Reading a nanobody interface with FliS

The target is the flagellar secretion chaperone FliS from Spirochaetota: MSDAYTQYKETQILTASPAKLLLMLYDGAINAMESALAIMSDKTKYDKVNTHLIKAQDIIGELMSSINFDIKGELPQSLQSLYAYMLKKLMEGNFRKQKEPIQEVLKFMKDLRETWGIAAQQTGNLAPNTNNSQQVSSLNISG

The starting binder is a 113-residue nanobody: DVQLQASGGGSVQAGGSLRLSCVASQNISDFYFVGWYRQVPGSQRERVALIFEDVTVYAGSVEGRFTISRDNAKNSIYLQMNNLKPEDSAVYYCRATRGGKYWGQGTQVTVSS

Co-folded model of the target and the binder:
Amino acid sequence: MSDAYTQYKETQILTASPAKLLLMLYDGAINAMESALAIMSDKTKYDKVNTHLIKAQDIIGELMSSINFDIKGELPQSLQSLYAYMLKKLMEGNFRKQKEPIQEVLKFMKDLRETWGIAAQQTGNLAPNTNNSQQVSSLNISG
Amino acid sequence: DVQLQASGGGSVQAGGSLRLSCVASQNISDFYFVGWYRQVPGSQRERVALIFEDVTVYAGSVEGRFTISRDNAKNSIYLQMNNLKPEDSAVYYCRATRGGKYWGQGTQVTVSS
């Protein structure tokens, strides 16, 4: 049943689960850093480099502010420290227009993105990738 | 320097509705995140709703009752709040993020039993 009113209502604003948002934030930051690196050797594009890196920093800042510190153990504090390190490195790379700090952050982000994606698949054993937002959100906090 | 002006708060009975508005001093399409937060005295601000790109996320306590939207032509962010509960009483703040977090001044929502 393809009710045009229902489908129109659902396509205006898409509501994402916390787990889907987490992966989208990682993908957004990775894409922004890759976009910056692709043009960073061209001094005439430094305003665009800055725009891309600010986007990545804003996304990592949102990831950091979303950490659930109610989970016991060392993981929330360790994750906060890692995000803070990433922000520092992106600011250094942007200020000095150096690729190496940005490439370091990009590698951390890609590794973490892969880890979260694998954990989401493993915890969603009953249904294909639809209602596993709580487990992925817990893994962003609990690991 | 970005200015956000929040409005639309007020007093309603439980089950009622309110629509909050937040007007930005520059193009709201330039921000990577826009959202609404709320705070009761003595607590930290909590995220109520957030837009990132073409998707939204809601706090579990408001999902299905609240709807965030934005109107780029009016440089405005909205929060439609339906089926309000006394627990929704708070000061509501809009926020926009690009190169920093920018907050509105807040608007009081009071829901009586």

Residues are numbered sequentially along each chain, not by an antibody scheme. The site on FliS includes hydrophobic helix residues (L21, M24, L25, I59), charged helix residues (K55, D58, E62) and a loop around I13 to A16. All structures and binding outcomes here are computed by a model, not measured. Each candidate is built on, and compared with, the best design so far, called the working design.

1. Binder F33, in CDR1, packs against target L25, I59 and E62. Suppose F33→I were introduced: what would happen to binding? It would probably weaken. Isoleucine keeps only the E62 contact, and small adjustments elsewhere do not compensate. The aromatic ring seems necessary to reach the hydrophobic pair, so F33 stays.

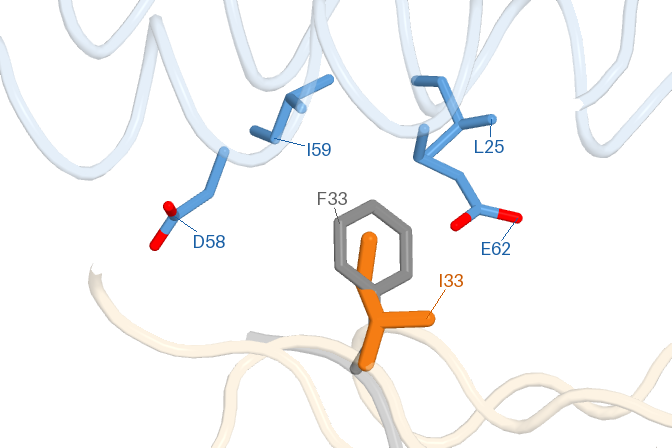
F33→I beside target L25, D58, I59 and E62, with the old side chain gray, the new one orange and target residues blue. Only one of the repeated predictions is pictured each time, with dashes for its possible hydrogen bonds; the text counts only contacts that most of the models share.

2. Binder R95, in CDR3, forms a salt bridge with target E62. Is the R95→H candidate expected to keep, gain or lose binding? It is likely to lose binding. Histidine makes no lasting contact with FliS, probably because it is shorter and mostly uncharged. Arginine is retained.

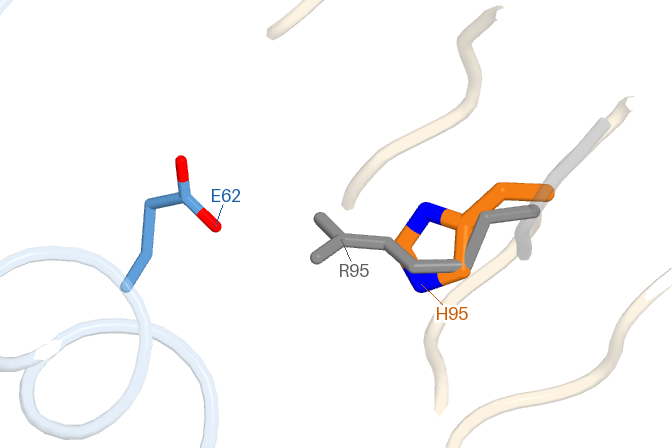
R95→H beside target E62.

3. Binder E53, in CDR2, forms a salt bridge with target K55, while G100, in CDR3, grazes target D58. Is it true that E53→D with G100→K would impair recognition? True, according to the prediction. D53 keeps the bridge and K100 still only grazes D58, but binder F52 loses its packing against target L21 and M24. That loss may be the cost, though neither substitution can be singled out. Both are dropped.

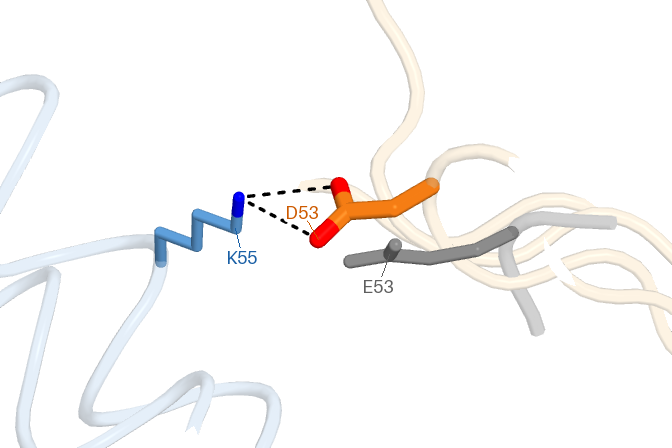
E53→D beside target K55.

4. Binder V57, in CDR2, rests on target L21, and the backbone of G99, in CDR3, hydrogen-bonds to target D58. What would V57→I with G99→D do to binding? It would probably weaken greatly. The model finds no reliable placement for this candidate, which is set aside. An aspartate beside D58 could bring crowding and charge repulsion, but the two effects of the paired substitutions cannot be separated.

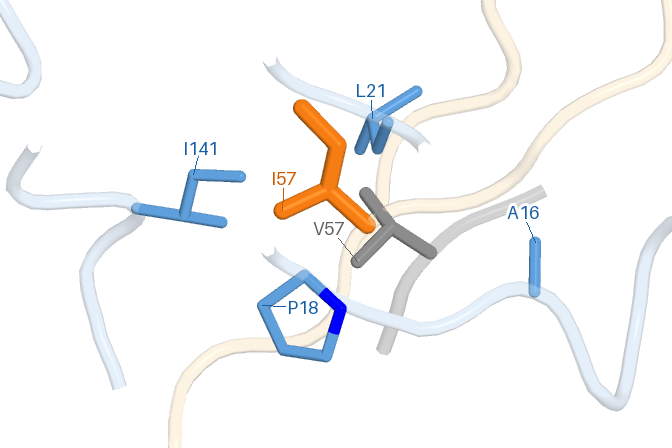
V57→I beside target A16, P18, L21 and I141.

5. Binder V55, in CDR2, packs against target A16 and M24. Should we expect V55→A to keep, gain or lose binding? It is likely to gain binding, and becomes the working design. Alanine holds on to M24 and gives up A16. The contacts alone do not explain the gain; perhaps a smaller side chain lets CDR2 settle more comfortably.

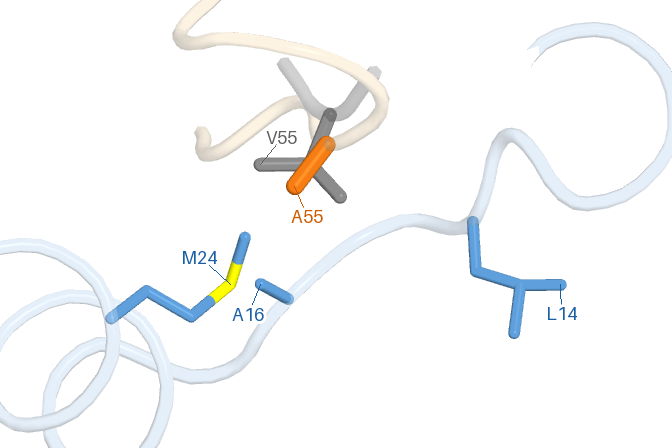
V55→A beside target L14, A16 and M24.

6. Binder G99 meets target D58 through a backbone hydrogen bond. Would G99→Y impair recognition? Yes, the predicted impairment is large. Tyrosine keeps that bond and even adds packing against target I54, so the contacts do not account for the loss. The loop may depend on glycine's small size or backbone freedom, and G99 stays.

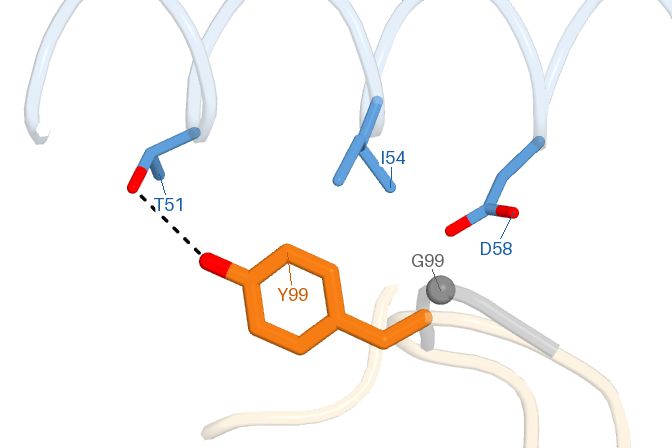
G99→Y beside target T51, I54 and D58.

7. Binder T56, in CDR2, makes a backbone-to-backbone hydrogen bond with target A16. Suppose T56→A were introduced: how would binding respond? It would likely improve. A56 pairs with the backbones of both L14 and A16, and binder I51 now packs against target I13. Removing the branched side chain may let CDR2 lie closer along the target loop. The working design now carries A55 and A56.

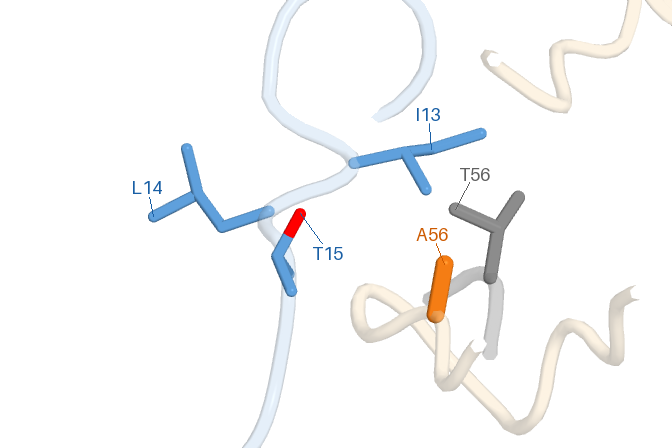
T56→A beside target I13, L14 and T15.

8. Binder R95 still forms its salt bridge with target E62. Is R95→Y expected to keep, gain or lose binding? It is likely to lose a great deal. Tyrosine hydrogen-bonds to E62, but a neutral, rigid ring appears to be a poor substitute for a flexible, positively charged side chain. As with histidine, the salt bridge is gone, and R95 is kept.

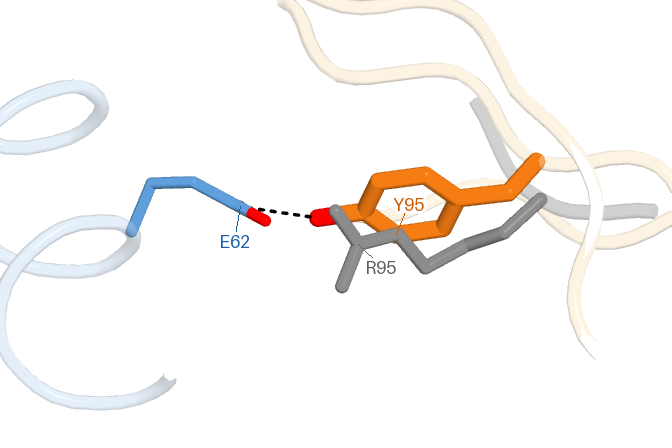
R95→Y beside target E62.

9. Binder F52, in CDR2, packs against target L21, M24, L25 and I59. Is it true that F52→P would impair recognition? True, and severely so in the prediction. No dependable bound arrangement emerges. Proline removes the ring that spans this hydrophobic patch and may also distort the CDR2 backbone. F52 remains.

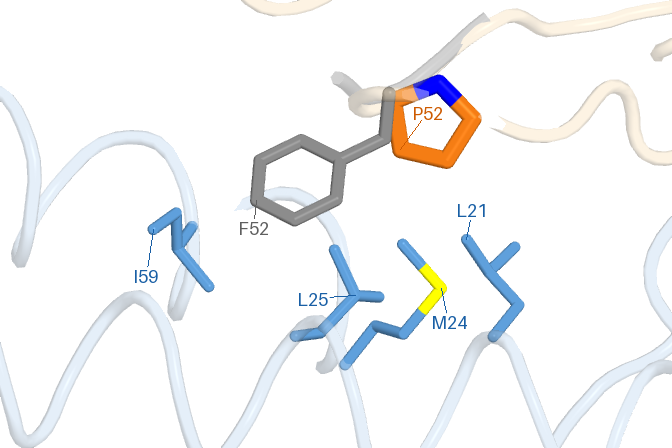
F52→P, overlaid on the earlier design's pose, beside target L21, M24, L25 and I59.

10. In the working design, binder F33 touches target L25, D58, I59 and E62. What would follow from F33→K? Binding would probably weaken sharply, and the model cannot place the candidate with confidence. Lysine might seem suited to the two acidic residues, but the isoleucine and lysine results both suggest that covering L25 and I59 matters more. F33 is retained.

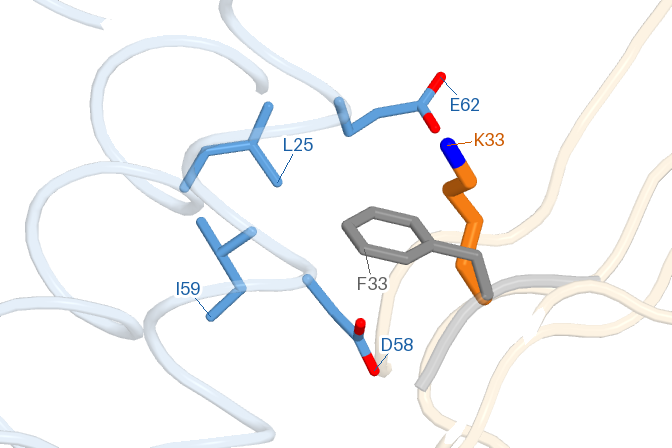
F33→K, overlaid on the earlier design's pose, beside target L25, D58, I59 and E62.

11. Binder V57 now packs against target P18 and L21, while G100 brushes target D58. Would V57→K with G100→I keep, gain or lose binding? A large loss is predicted. K57 touches L21 and target G143 but leaves P18, and I100 makes no steady contact. New contacts appear elsewhere, including a salt bridge from binder R19 to target E10, without rescuing the candidate. A charge on a hydrophobic surface may be costly, though either substitution could be responsible. Neither is kept.

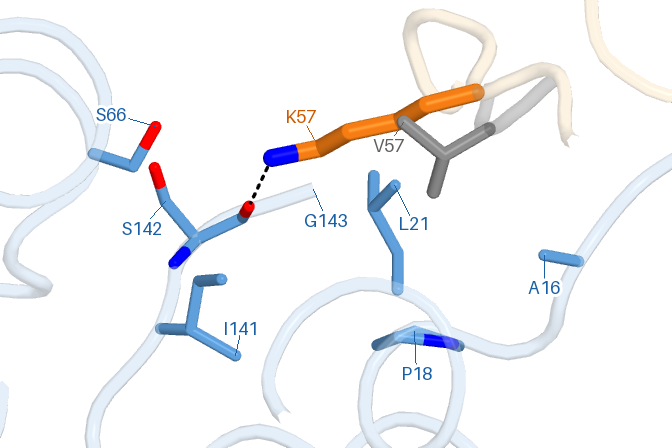
V57→K beside target A16, P18, L21 and G143.

12. Binder Y32, in CDR1, packs against target K55 and D58; E53 at this stage only grazes target M24. Would Y32→F with E53→A impair recognition? Yes, it is predicted to suffer. F32 adds packing against target I54, A53 still grazes M24, and binder Y37 gains a hydrogen bond to target E62. Removing two polar groups near charged residues may outweigh these additions, but their separate effects are unknown. The pair is discarded.

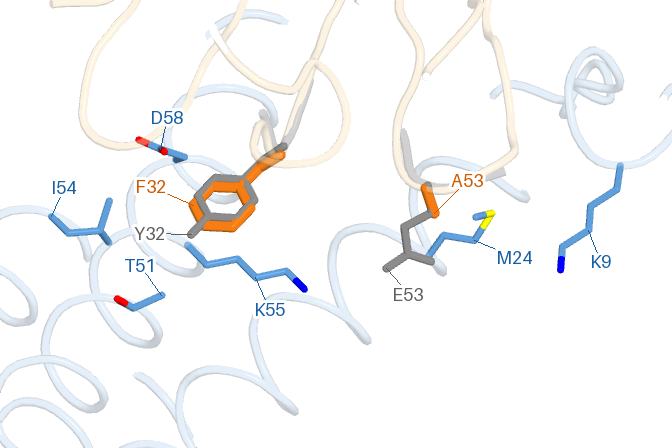
Y32→F and E53→A beside target M24, I54, K55 and D58.

13. Binder Y32 lies against target K55 and D58, and K101, in CDR3, just reaches target S65. Suppose Y32→T and K101→N were introduced together: what would happen to binding? It would likely improve. T32 hydrogen-bonds to D58 and packs against D58 and target I59, while N101 has no stable contact. Binder E53 also regains its salt bridge with K55. The contacts point toward position 32, although this candidate alone cannot divide the credit. Both substitutions enter the working design.

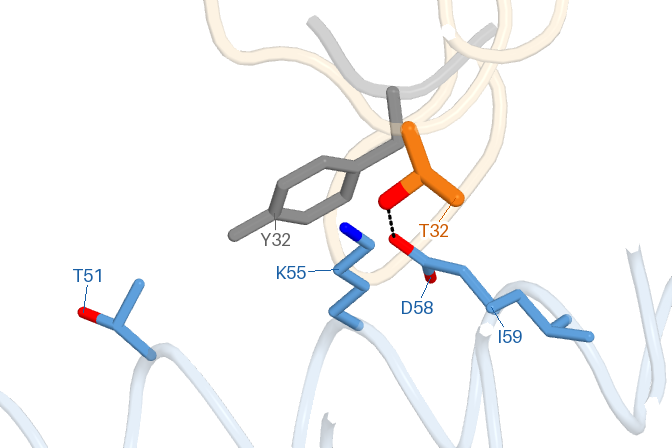
Y32→T beside target T51, K55, D58 and I59.

14. Binder I51, in CDR2, packs against target I13. Is I51→V expected to keep, gain or lose binding? It is likely to keep it at about the same level. Valine still reaches I13, suggesting that the extra carbon contributes little. With no clear gain, I51 stays.

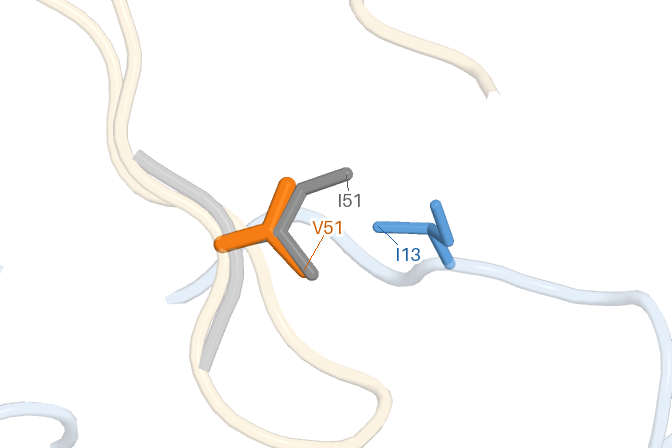
I51→V beside target I13.

15. Binder D54, in CDR2, makes a backbone-to-backbone hydrogen bond with target L14. Is it true that D54→S would impair recognition? Not true; predicted recognition stays steady. Serine makes the same bond, as is reasonable for a contact that does not use the side chain. The working design keeps D54.

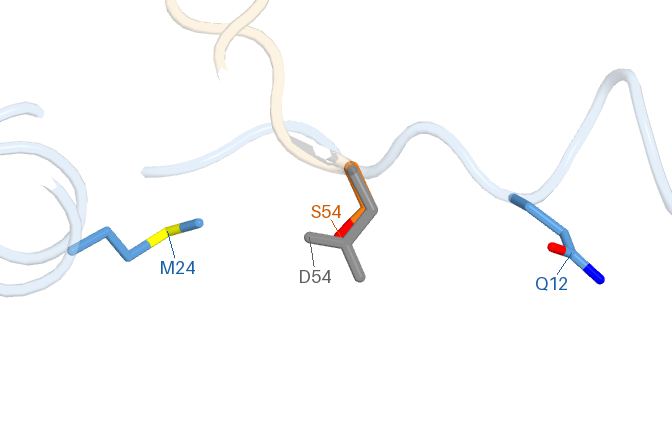
D54→S beside target Q12 and M24.

16. Binder T32 hydrogen-bonds to target D58 and packs against D58 and I59. What would T32→Y do to binding, with N101 left in place? It would probably weaken. Tyrosine returns to target K55 and D58, losing the hydrogen bond and the I59 contact. Binder G100 gains a backbone bond to D58, but the E53 bridge to K55 disappears, as does binder R70's packing on target I13. This reversal isolates a benefit from threonine, which may both engage D58 and leave room around K55. T32 is retained.

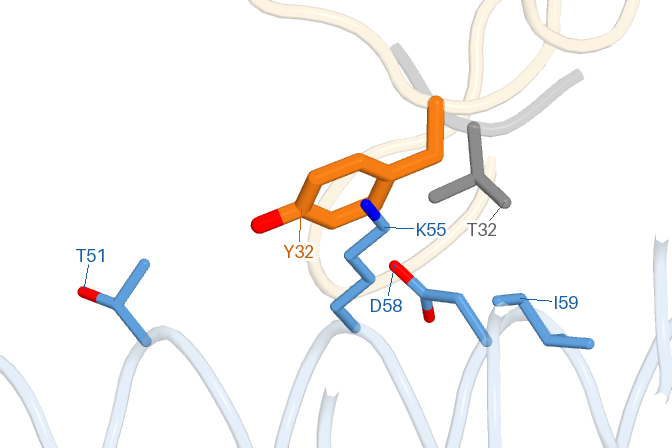
T32→Y beside target T51, K55, D58 and I59.

17. Binder F52 covers target L21, M24, L25 and I59. Should F52→V keep, gain or lose binding? It is predicted to lose heavily. Valine only skims L21, M24 and L25, and the nanobody shifts. Binder T32 picks up target K55 and V57 picks up M24, but I51, D54 and A55 lose their contacts. Hydrophobicity alone seems insufficient without the breadth of the ring, so F52 stays.

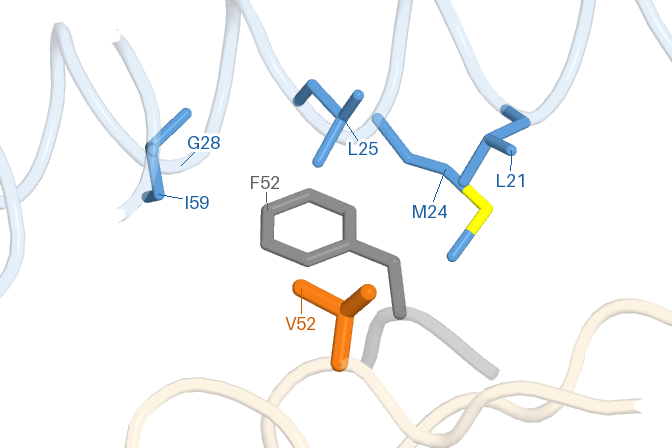
F52→V beside target L21, M24, L25, G28 and I59.

The best design overall is candidate 13, carrying Y32→T, V55→A, T56→A and K101→N. Its interface is modelled with confidence, and its predicted binding is far better than that of the start.

Its sequence is: DVQLQASGGGSVQAGGSLRLSCVASQNISDFTFVGWYRQVPGSQRERVALIFEDAAVYAGSVEGRFTISRDNAKNSIYLQMNNLKPEDSAVYYCRATRGGNYWGQGTQVTVSS

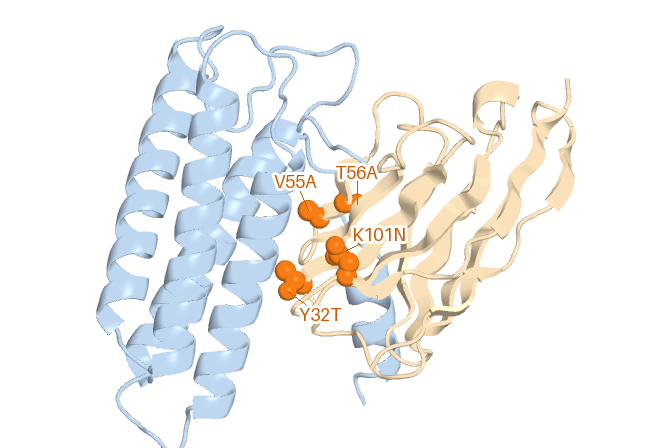
The final complex, with the target pale blue, the binder pale orange and the side chains that differ from the start shown as orange spheres.

What does FliS want from a binder? The predictions favor phenylalanines at binder positions 33 and 52, covering the hydrophobic patch of target L21, M24, L25 and I59, with V57 alongside on P18 and L21. At the charged edge, they favor arginine at 95, which joins framework R47 in pairing with target E62, and a small polar threonine at 32 for target D58. Binder E53 bridges to target K55, though its contribution is not isolated.

Along the target loop, the predictions favor alanines at binder positions 55 and 56, where CDR2 pairs its backbone with target L14 and A16. Position 51 tolerates valine and position 54 serine. They argue against shrinking either phenylalanine, putting a charge at 33, removing the positive charge at 95 or adding bulk at G99, even when the replacement makes a new contact.